Nanobody design against a Pseudomonas DUF1652 protein

A histidine, flanked on its helix by leucine and glutamine, marked the binding site on this DUF1652 domain-containing protein from Pseudomonas. The binder was a nanobody (VHH), numbered sequentially along its chain. Both the complexes and the binding outcomes described here came from computation, not measurement.

Target sequence: MAKMPLKVAVLHIRQYFQPLVVNITPLTSRTMDVTLLDPKTGESVTLQAIPCRRMISPAELFQLINLIESQAEARMPSVFSSHFVNKLHQL

Starting nanobody: QVQLVESGGGLVQPGGSLRLSCAASGFTFSVFPYNWYRQVPGQGLEWVTSILSSTDTEYADSVKGRFTVSRDNPKSTVSLQMNSLKPEDTGVYYCMALVNPPGLQFHWGQGTQVTVSS

Structure prediction before any mutation:
Amino acid sequence: MAKMPLKVAVLHIRQYFQPLVVNITPLTSRTMDVTLLDPKTGESVTLQAIPCRRMISPAELFQLINLIESQAEARMPSVFSSHFVNKLHQL
Amino acid sequence: QVQLVESGGGLVQPGGSLRLSCAASGFTFSVFPYNWYRQVPGQGLEWVTSILSSTDTEYADSVKGRFTVSRDNPKSTVSLQMNSLKPEDTGVYYCMALVNPPGLQFHWGQGTQVTVSS
């Protein structure tokens, strides 16, 4: 299975969450902080100690995106109702 | 249907150059990250480079300074300029993108063979 460096996974995460601005701060080799900012309103949330790895598989990337989205939606539900109505949850 | 088609592979001598292209079709081309991977004989897939924009690029240490990734949004193409090629660069080069409808799926091209040999 093709793996990518965390820095490349970050590119995919930033694209997935557009138009929100995503900032990622590695804390340890296995955790990071993820900040999502709505540039229209200035609302933001920082998700702390999100698990990560140096090399990420596609399956791990989807799991990471789902984790970030569910935690961010719990903290900023109005932003997610307006920006992401038909994203990963279309099944 | 979403398609990624690589081209530009071939046989070159060590120190030579090749330019690979990845043509995307079947979907409105937009600002998605595009990725180059290679399958080296006897090894798994190896990440080579990724691009989101002209300023958002990442390279594997083994190719940094020798390879340049670029994109042409109007033509829906991603290019990989490979300079100072070495025998260890031999492999099948794949283009990959993440596309979203419905749901997220990684899409892969068929690959293009690059052979660096005397």

That histidine was His12. In the starting model, the nanobody's CDR1 lay against target Leu11, His12 and Gln15, CDR2 formed salt bridges with Lys7 and Arg14, and CDR3 touched His12, Pro58 and Phe62. Framework residues covered the target's N terminus. Every replacement below was made in the nanobody, and each step was compared with the parent sequence, the best design up to that point.

Step 1. Replacing serine 50 with glycine, leucine 52 with methionine and glycine 103 with serine was predicted to be deleterious. In CDR2, Met52 settled against target Gln15, but Gly50 lacked the side chain that had touched target Val8. That loss may have mattered, since position 103 made no steady contact either way.

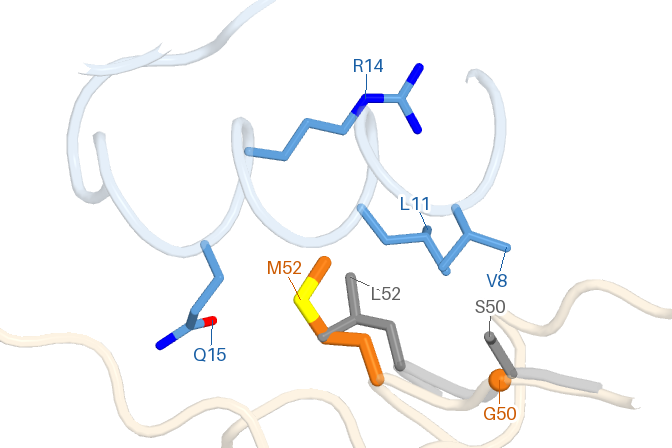
Leucine 52 to methionine and serine 50 to glycine near target Val8, Leu11 and Gln15, with old side chains gray, new ones orange and target residues blue. Each close-up shows one of several predicted models, with close polar atoms joined by dashes; only those that persist from model to model count as bonds in the text.

Step 2. Valine 31 to asparagine, proline 33 to alanine and serine 54 to alanine were together predicted to be neutral. Within CDR1, the backbone hydrogen bond to target Gln15 passed from position 31 to Ala33. Proline's packing was lost, perhaps offset by binder Leu52 reaching target Leu11.

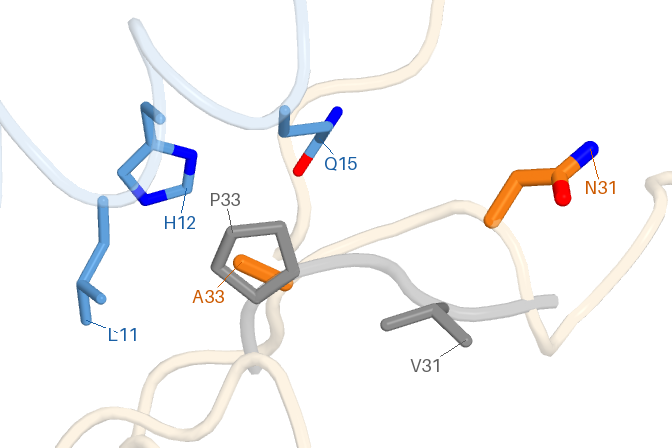
Proline 33 to alanine and valine 31 to asparagine, with target Leu11, His12 and Gln15.

Step 3. Tyrosine 59 to histidine with leucine 104 to serine was expected to make no difference. Position 59 still only grazed target Lys7. In CDR3, serine kept leucine's contact with target Phe62, suggesting that a large side chain was not essential there.

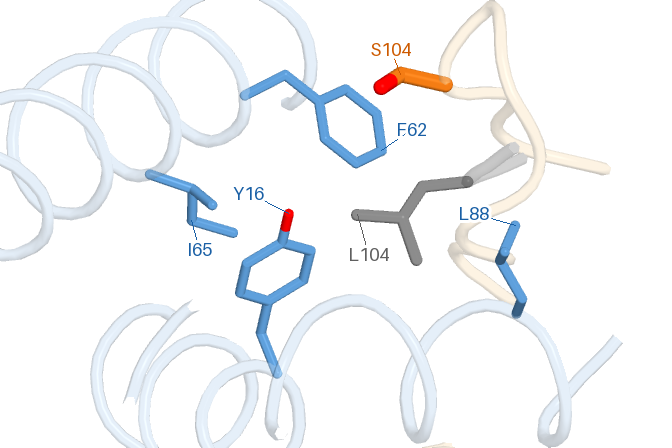
Leucine 104 to serine, with target Tyr16, Phe62 and Ile65.

Step 4. Asparagine 35 to tyrosine, glutamate 58 to phenylalanine and leucine 104 to isoleucine were expected to hurt badly. The complex could no longer be modelled reliably. Phenylalanine could not keep the salt bridge to target Lys7, and tyrosine may have crowded target Val8 and His12, but no single cause was isolated.

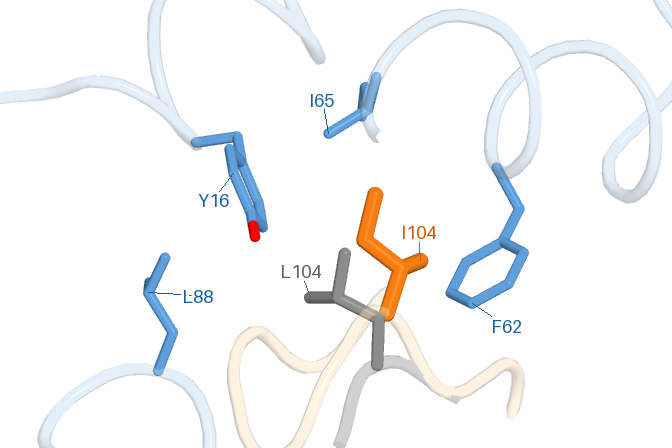
Leucine 104 to isoleucine, with target Tyr16, Phe62 and Ile65.

Step 5. The combination of valine 31 to threonine, leucine 52 to aspartate and phenylalanine 106 to asparagine was predicted to be deleterious. Position 31 lost its backbone bond to target Gln15, though binder Ser53 gained a bond to that residue. Asp52 lay against target Leu11 and Asn106 against target Pro58, probably poor settings for polar groups.

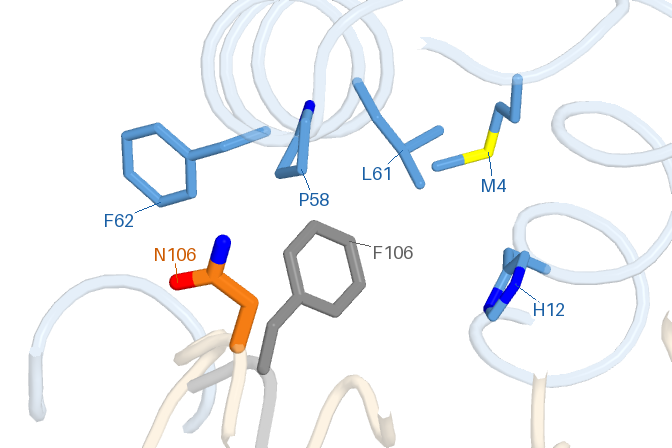
Phenylalanine 106 to asparagine, with target Pro58, Leu61 and Phe62.

Step 6. Proline 33 to glutamate, leucine 104 to tyrosine and phenylalanine 106 to alanine were predicted to be strongly deleterious. No dependable binding arrangement emerged. Plausible causes included a charge where proline had fitted against target Leu11, His12 and Gln15, and the removal of the ring covering target Pro58.

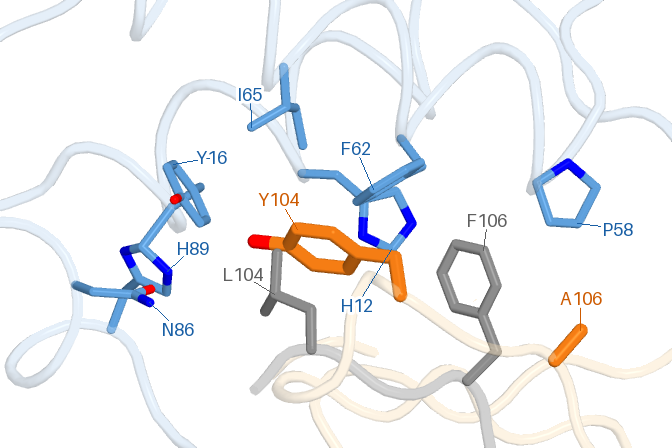
Leucine 104 to tyrosine and phenylalanine 106 to alanine, with target Tyr16, Pro58 and Phe62.

Step 7. Changing leucine 98 to serine and proline 102 to phenylalanine, both in CDR3, was expected to hurt. Ser98 hydrogen-bonded to target His12, where leucine had packed, while Phe102 only brushed target Leu88. The new bond apparently did not repay the lost nonpolar contact.

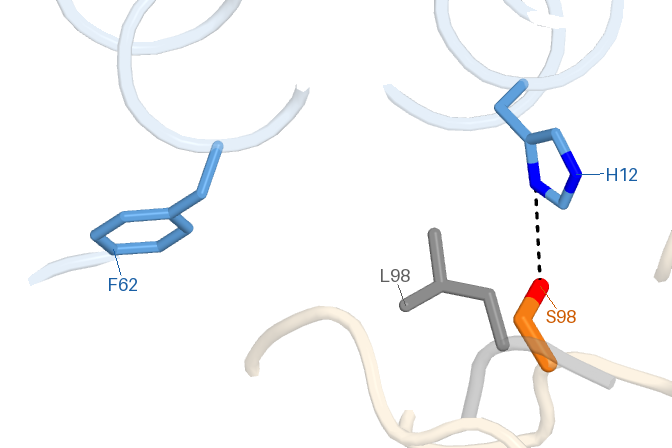
Leucine 98 to serine, with target His12 and Phe62.

Step 8. Asparagine 100 to tryptophan, proline 101 to glutamate and glutamine 105 to glutamate were predicted to be beneficial. Asn100 had made no steady contact, whereas tryptophan's broad ring lay against target Tyr16 and Phe62. Both glutamates stayed at the margin, making this aromatic packing the likeliest, though unproven, explanation. The nanobody also shifted, giving up some CDR1 contacts while its Trp47, Leu52 and Ser53 engaged target Met4, Leu11 and Gln15, respectively. This design became the parent sequence.

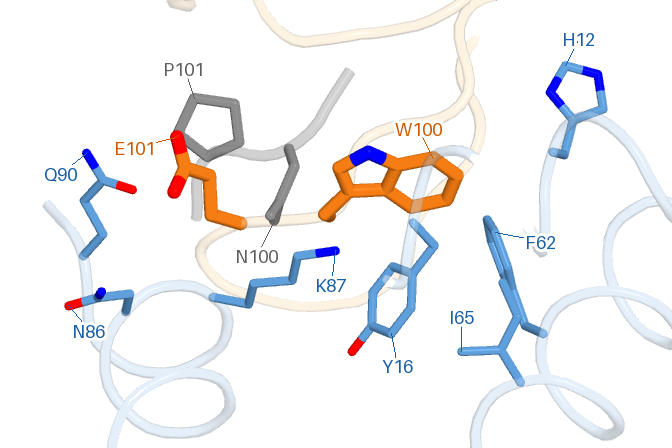
Asparagine 100 to tryptophan and proline 101 to glutamate, with target Tyr16, Phe62, Asn86 and Lys87.

Step 9. Glutamate 58 to asparagine, paired with glutamate 101 to histidine, was predicted to be neutral. Asn58 gave up the salt bridge to target Lys7 and most of the contact with Val8 and Leu11. His101 hydrogen-bonded to target Gln90 and touched Leu91, so losses and gains may have cancelled.

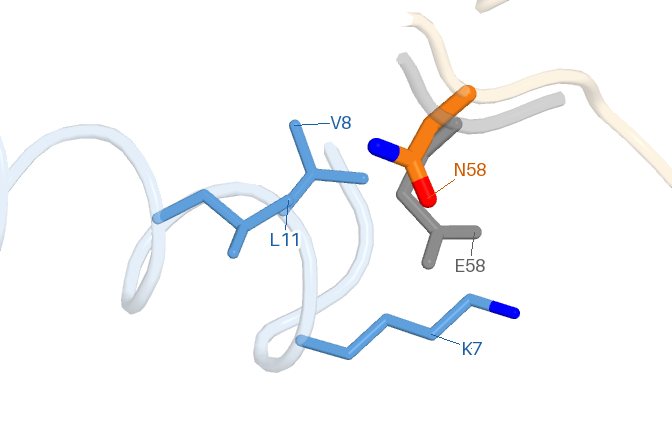
Glutamate 58 to asparagine, with target Lys7, Val8 and Leu11.

Step 10. Proline 33 to histidine and phenylalanine 106 to tryptophan were expected to hurt. His33 gained a hydrogen bond to target His12, while Trp106 covered the same target Pro58, Ala59 and Phe62 as before. Binder Ser53 lost its bond to target Gln15, and binder Met96 left target Pro58, hinting that the extra bulk displaced neighbours.

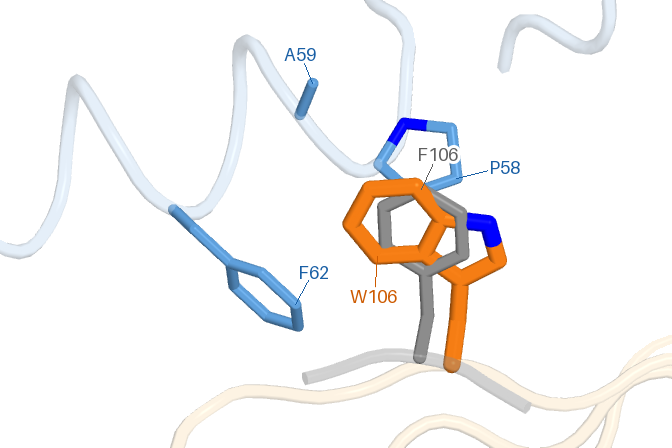
Phenylalanine 106 to tryptophan, with target Pro58, Ala59 and Phe62.

Step 11. Replacing serine 53 with threonine, tryptophan 100 with phenylalanine and glutamate 101 with leucine was predicted to be deleterious. Phe100 kept target Tyr16 and Phe62 and added Ile65, but Thr53 lost the bond to target Gln15 and Leu101 found no steady partner. The contacts did not single out a cause.

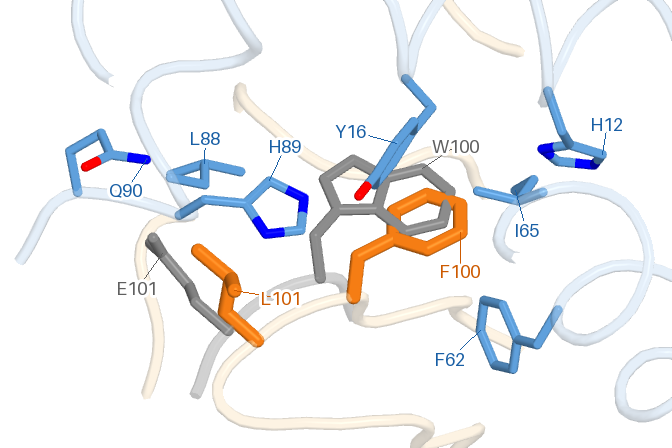
Tryptophan 100 to phenylalanine and glutamate 101 to leucine, with target Tyr16, Phe62 and Ile65.

Step 12. Proline 33 to glutamine with serine 53 to glutamate was expected to hurt severely. Gln33 hydrogen-bonded to target His12 and Glu53 to target Gln15, yet binder Phe106 lost target Ala59 and Phe62. The longer polar side chains may have made their bonds at the expense of fit elsewhere.

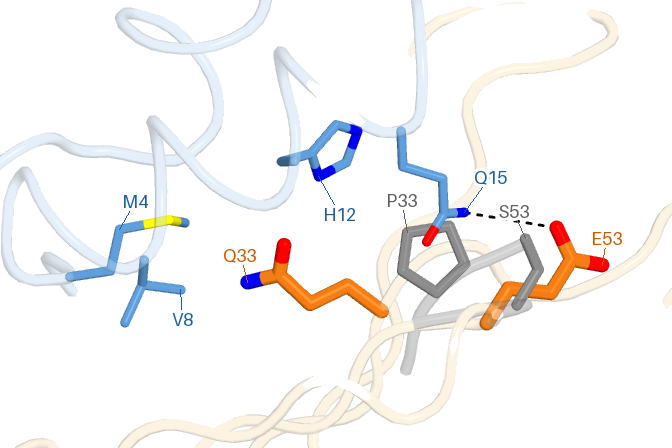
Proline 33 to glutamine and serine 53 to glutamate, with target His12 and Gln15.

Step 13. Asparagine 35 to serine, leucine 98 to tyrosine and glutamate 101 to lysine were predicted to be deleterious. Ser35 fell out of reach of target His12, and Lys101 remained peripheral. Tyr98 kept target His12 but exchanged Phe62 for Leu61. Taken with step 7, this suggested that leucine's size suited the space.

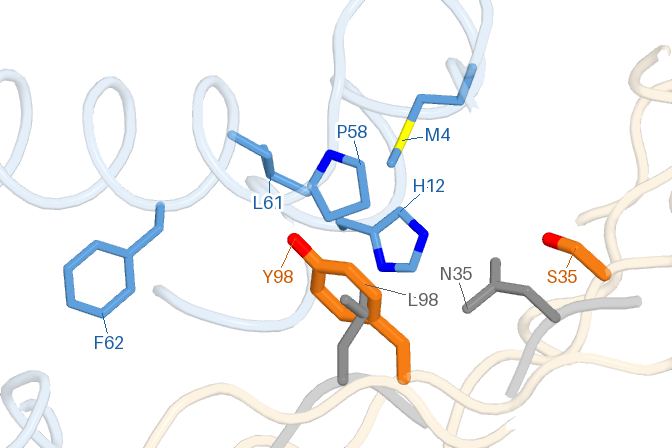
Leucine 98 to tyrosine and asparagine 35 to serine, with target His12, Leu61 and Phe62.

Step 14. Serine 54 to alanine, tryptophan 100 to tyrosine and glutamate 105 to serine were expected neither to help nor to hurt. Tyr100 lost target Phe62 but retained Tyr16, touched Gln15 and hydrogen-bonded to His12. Positions 54 and 105 were marginal, so an aromatic ring with a polar group seemed able to stand in for tryptophan.

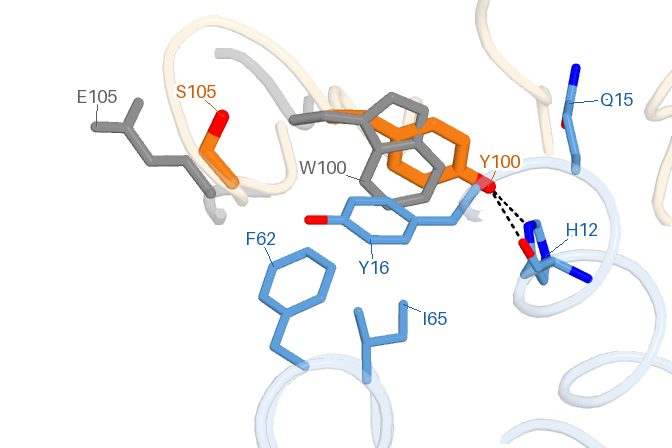
Tryptophan 100 to tyrosine and glutamate 105 to serine, with target His12, Gln15, Tyr16 and Phe62.

Step 15. Aspartate 56 to glutamine and proline 102 to arginine were expected to help. In CDR2, Asp56 no longer had a steady partner, whereas the longer, uncharged glutamine reached target Leu11. Arg102 only skimmed target Gln90, although removing proline may have relaxed CDR3. Binder Val31 and Pro33 regained target Gln15, while binder Trp100 left target Phe62. Neither replacement was tested alone, and both entered the parent sequence.

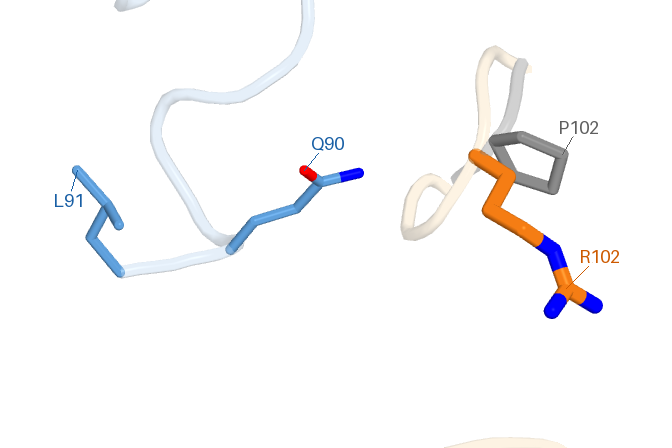
Proline 102 to arginine, with target Gln90 and Leu91.

Step 16. Phenylalanine 32 to tyrosine plus proline 33 to alanine was predicted to be deleterious. Position 32 remained barely in contact, and Ala33 kept target His12 while bonding to Gln15 through its backbone. Binder Ser53 lost its bonds to target Gln15, binder Gln56 left target Leu11, and binder Lys64 approached the like-charged target Lys7.

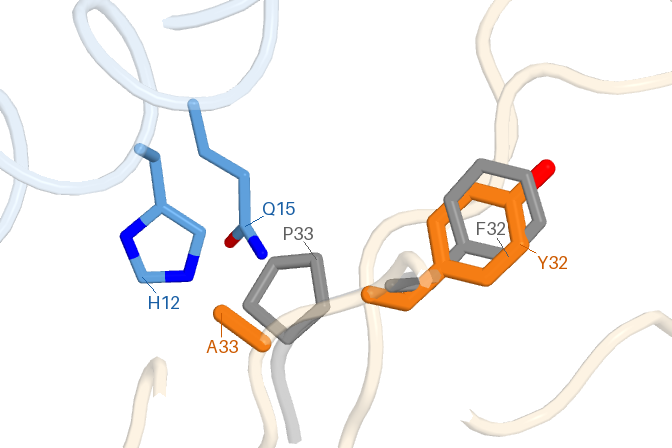
Proline 33 to alanine and phenylalanine 32 to tyrosine, with target His12 and Gln15.

Step 17. Valine 31 to asparagine, leucine 52 to phenylalanine and phenylalanine 106 to isoleucine were predicted to be neutral. Asn31 preserved the backbone bond to target Gln15, Phe52 held target Leu11 and His12, and Ile106 still covered target Pro58 and Phe62. Keeping these contacts nonpolar may have sufficed, even though binder Ser53 and Gln56 disengaged.

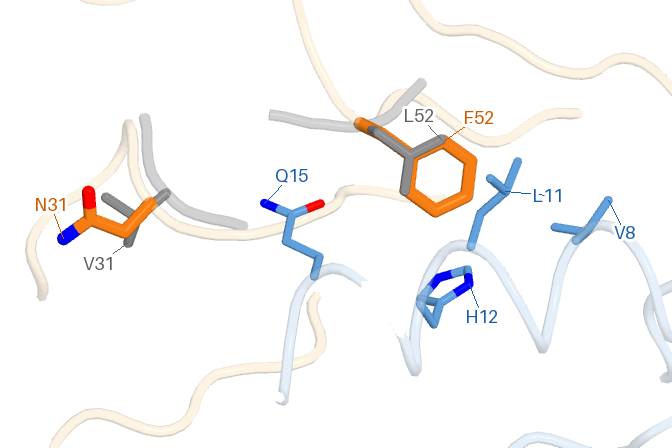
Leucine 52 to phenylalanine and valine 31 to asparagine, with target Leu11, His12 and Gln15.

Step 18. Combining phenylalanine 32 to tyrosine, leucine 52 to phenylalanine and phenylalanine 106 to isoleucine was expected to change little. Phe52 and Ile106 sat as in step 17, and Tyr32 merely grazed target Gln15, leaving its added hydroxyl no evident role.

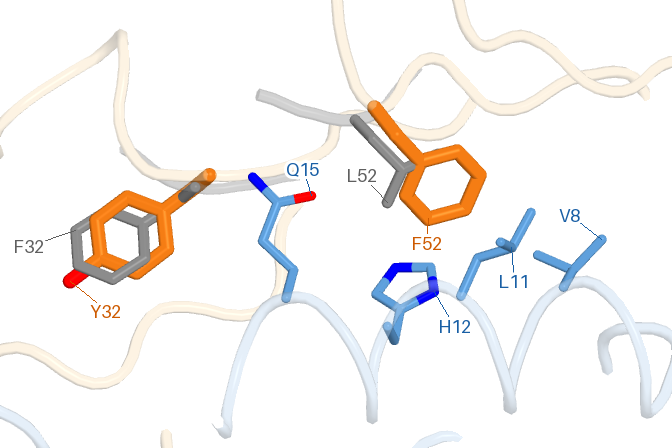
Leucine 52 to phenylalanine and phenylalanine 32 to tyrosine, with target Leu11, His12 and Gln15.

Step 19. Proline 33 to alanine with leucine 52 to phenylalanine was predicted to be neutral. Ala33 drew back from target His12 and Gln15, while Phe52 held Leu11 and His12. Binder Ser53 and Gln56 disengaged here too, so their loss alone did not explain the outcome of step 16.

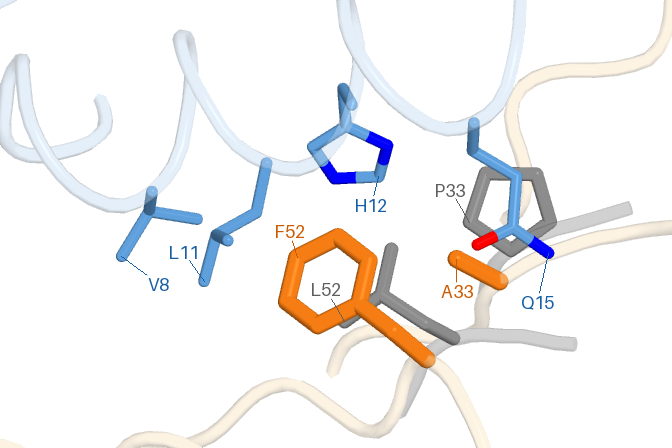
Leucine 52 to phenylalanine and proline 33 to alanine, with target Leu11, His12 and Gln15.

The best design came from step 15 and carried Gln56, Trp100, Glu101, Arg102 and Glu105. It was predicted to bind far better than the starting nanobody, with a confidently modelled interface.

Final nanobody: QVQLVESGGGLVQPGGSLRLSCAASGFTFSVFPYNWYRQVPGQGLEWVTSILSSTQTEYADSVKGRFTVSRDNPKSTVSLQMNSLKPEDTGVYYCMALVWERGLEFHWGQGTQVTVSS

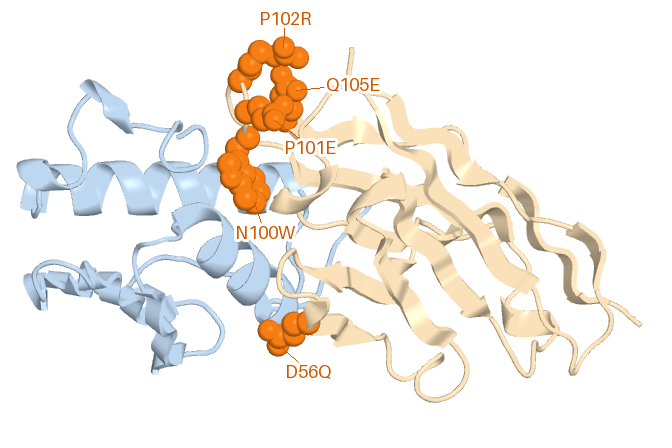
The final complex, with the target pale blue, the binder pale orange and side chains that differ from the start as orange spheres.

The predictions favored nonpolar cover across the target's helices, although grouped replacements left individual preferences as inferences. In CDR3, they favored tryptophan or tyrosine at 100 against target Tyr16, leucine at 98 against His12, Leu61 and Phe62, and phenylalanine or isoleucine at 106 against Pro58 and Phe62. Binder Leu104 lay on target Tyr16, Phe62 and Ile65, though serine had been tolerated there earlier.

Around target Leu11, His12 and Gln15, the predictions favored a compact residue at binder position 33, preferably proline, with leucine or phenylalanine at 52 and glutamine at 56. Binder Asn35 hydrogen-bonded to target His12, and the Val31 backbone and Ser53 to target Gln15. Binder Glu58 paired with target Lys7, while the untested framework residues Tyr37, Leu45, Trp47 and Trp108 held the target's N terminus. The changes to avoid were larger polar side chains at 33 or 53, charge at 52, small residues at 106, and trading the packing of Leu98 for a hydrogen bond.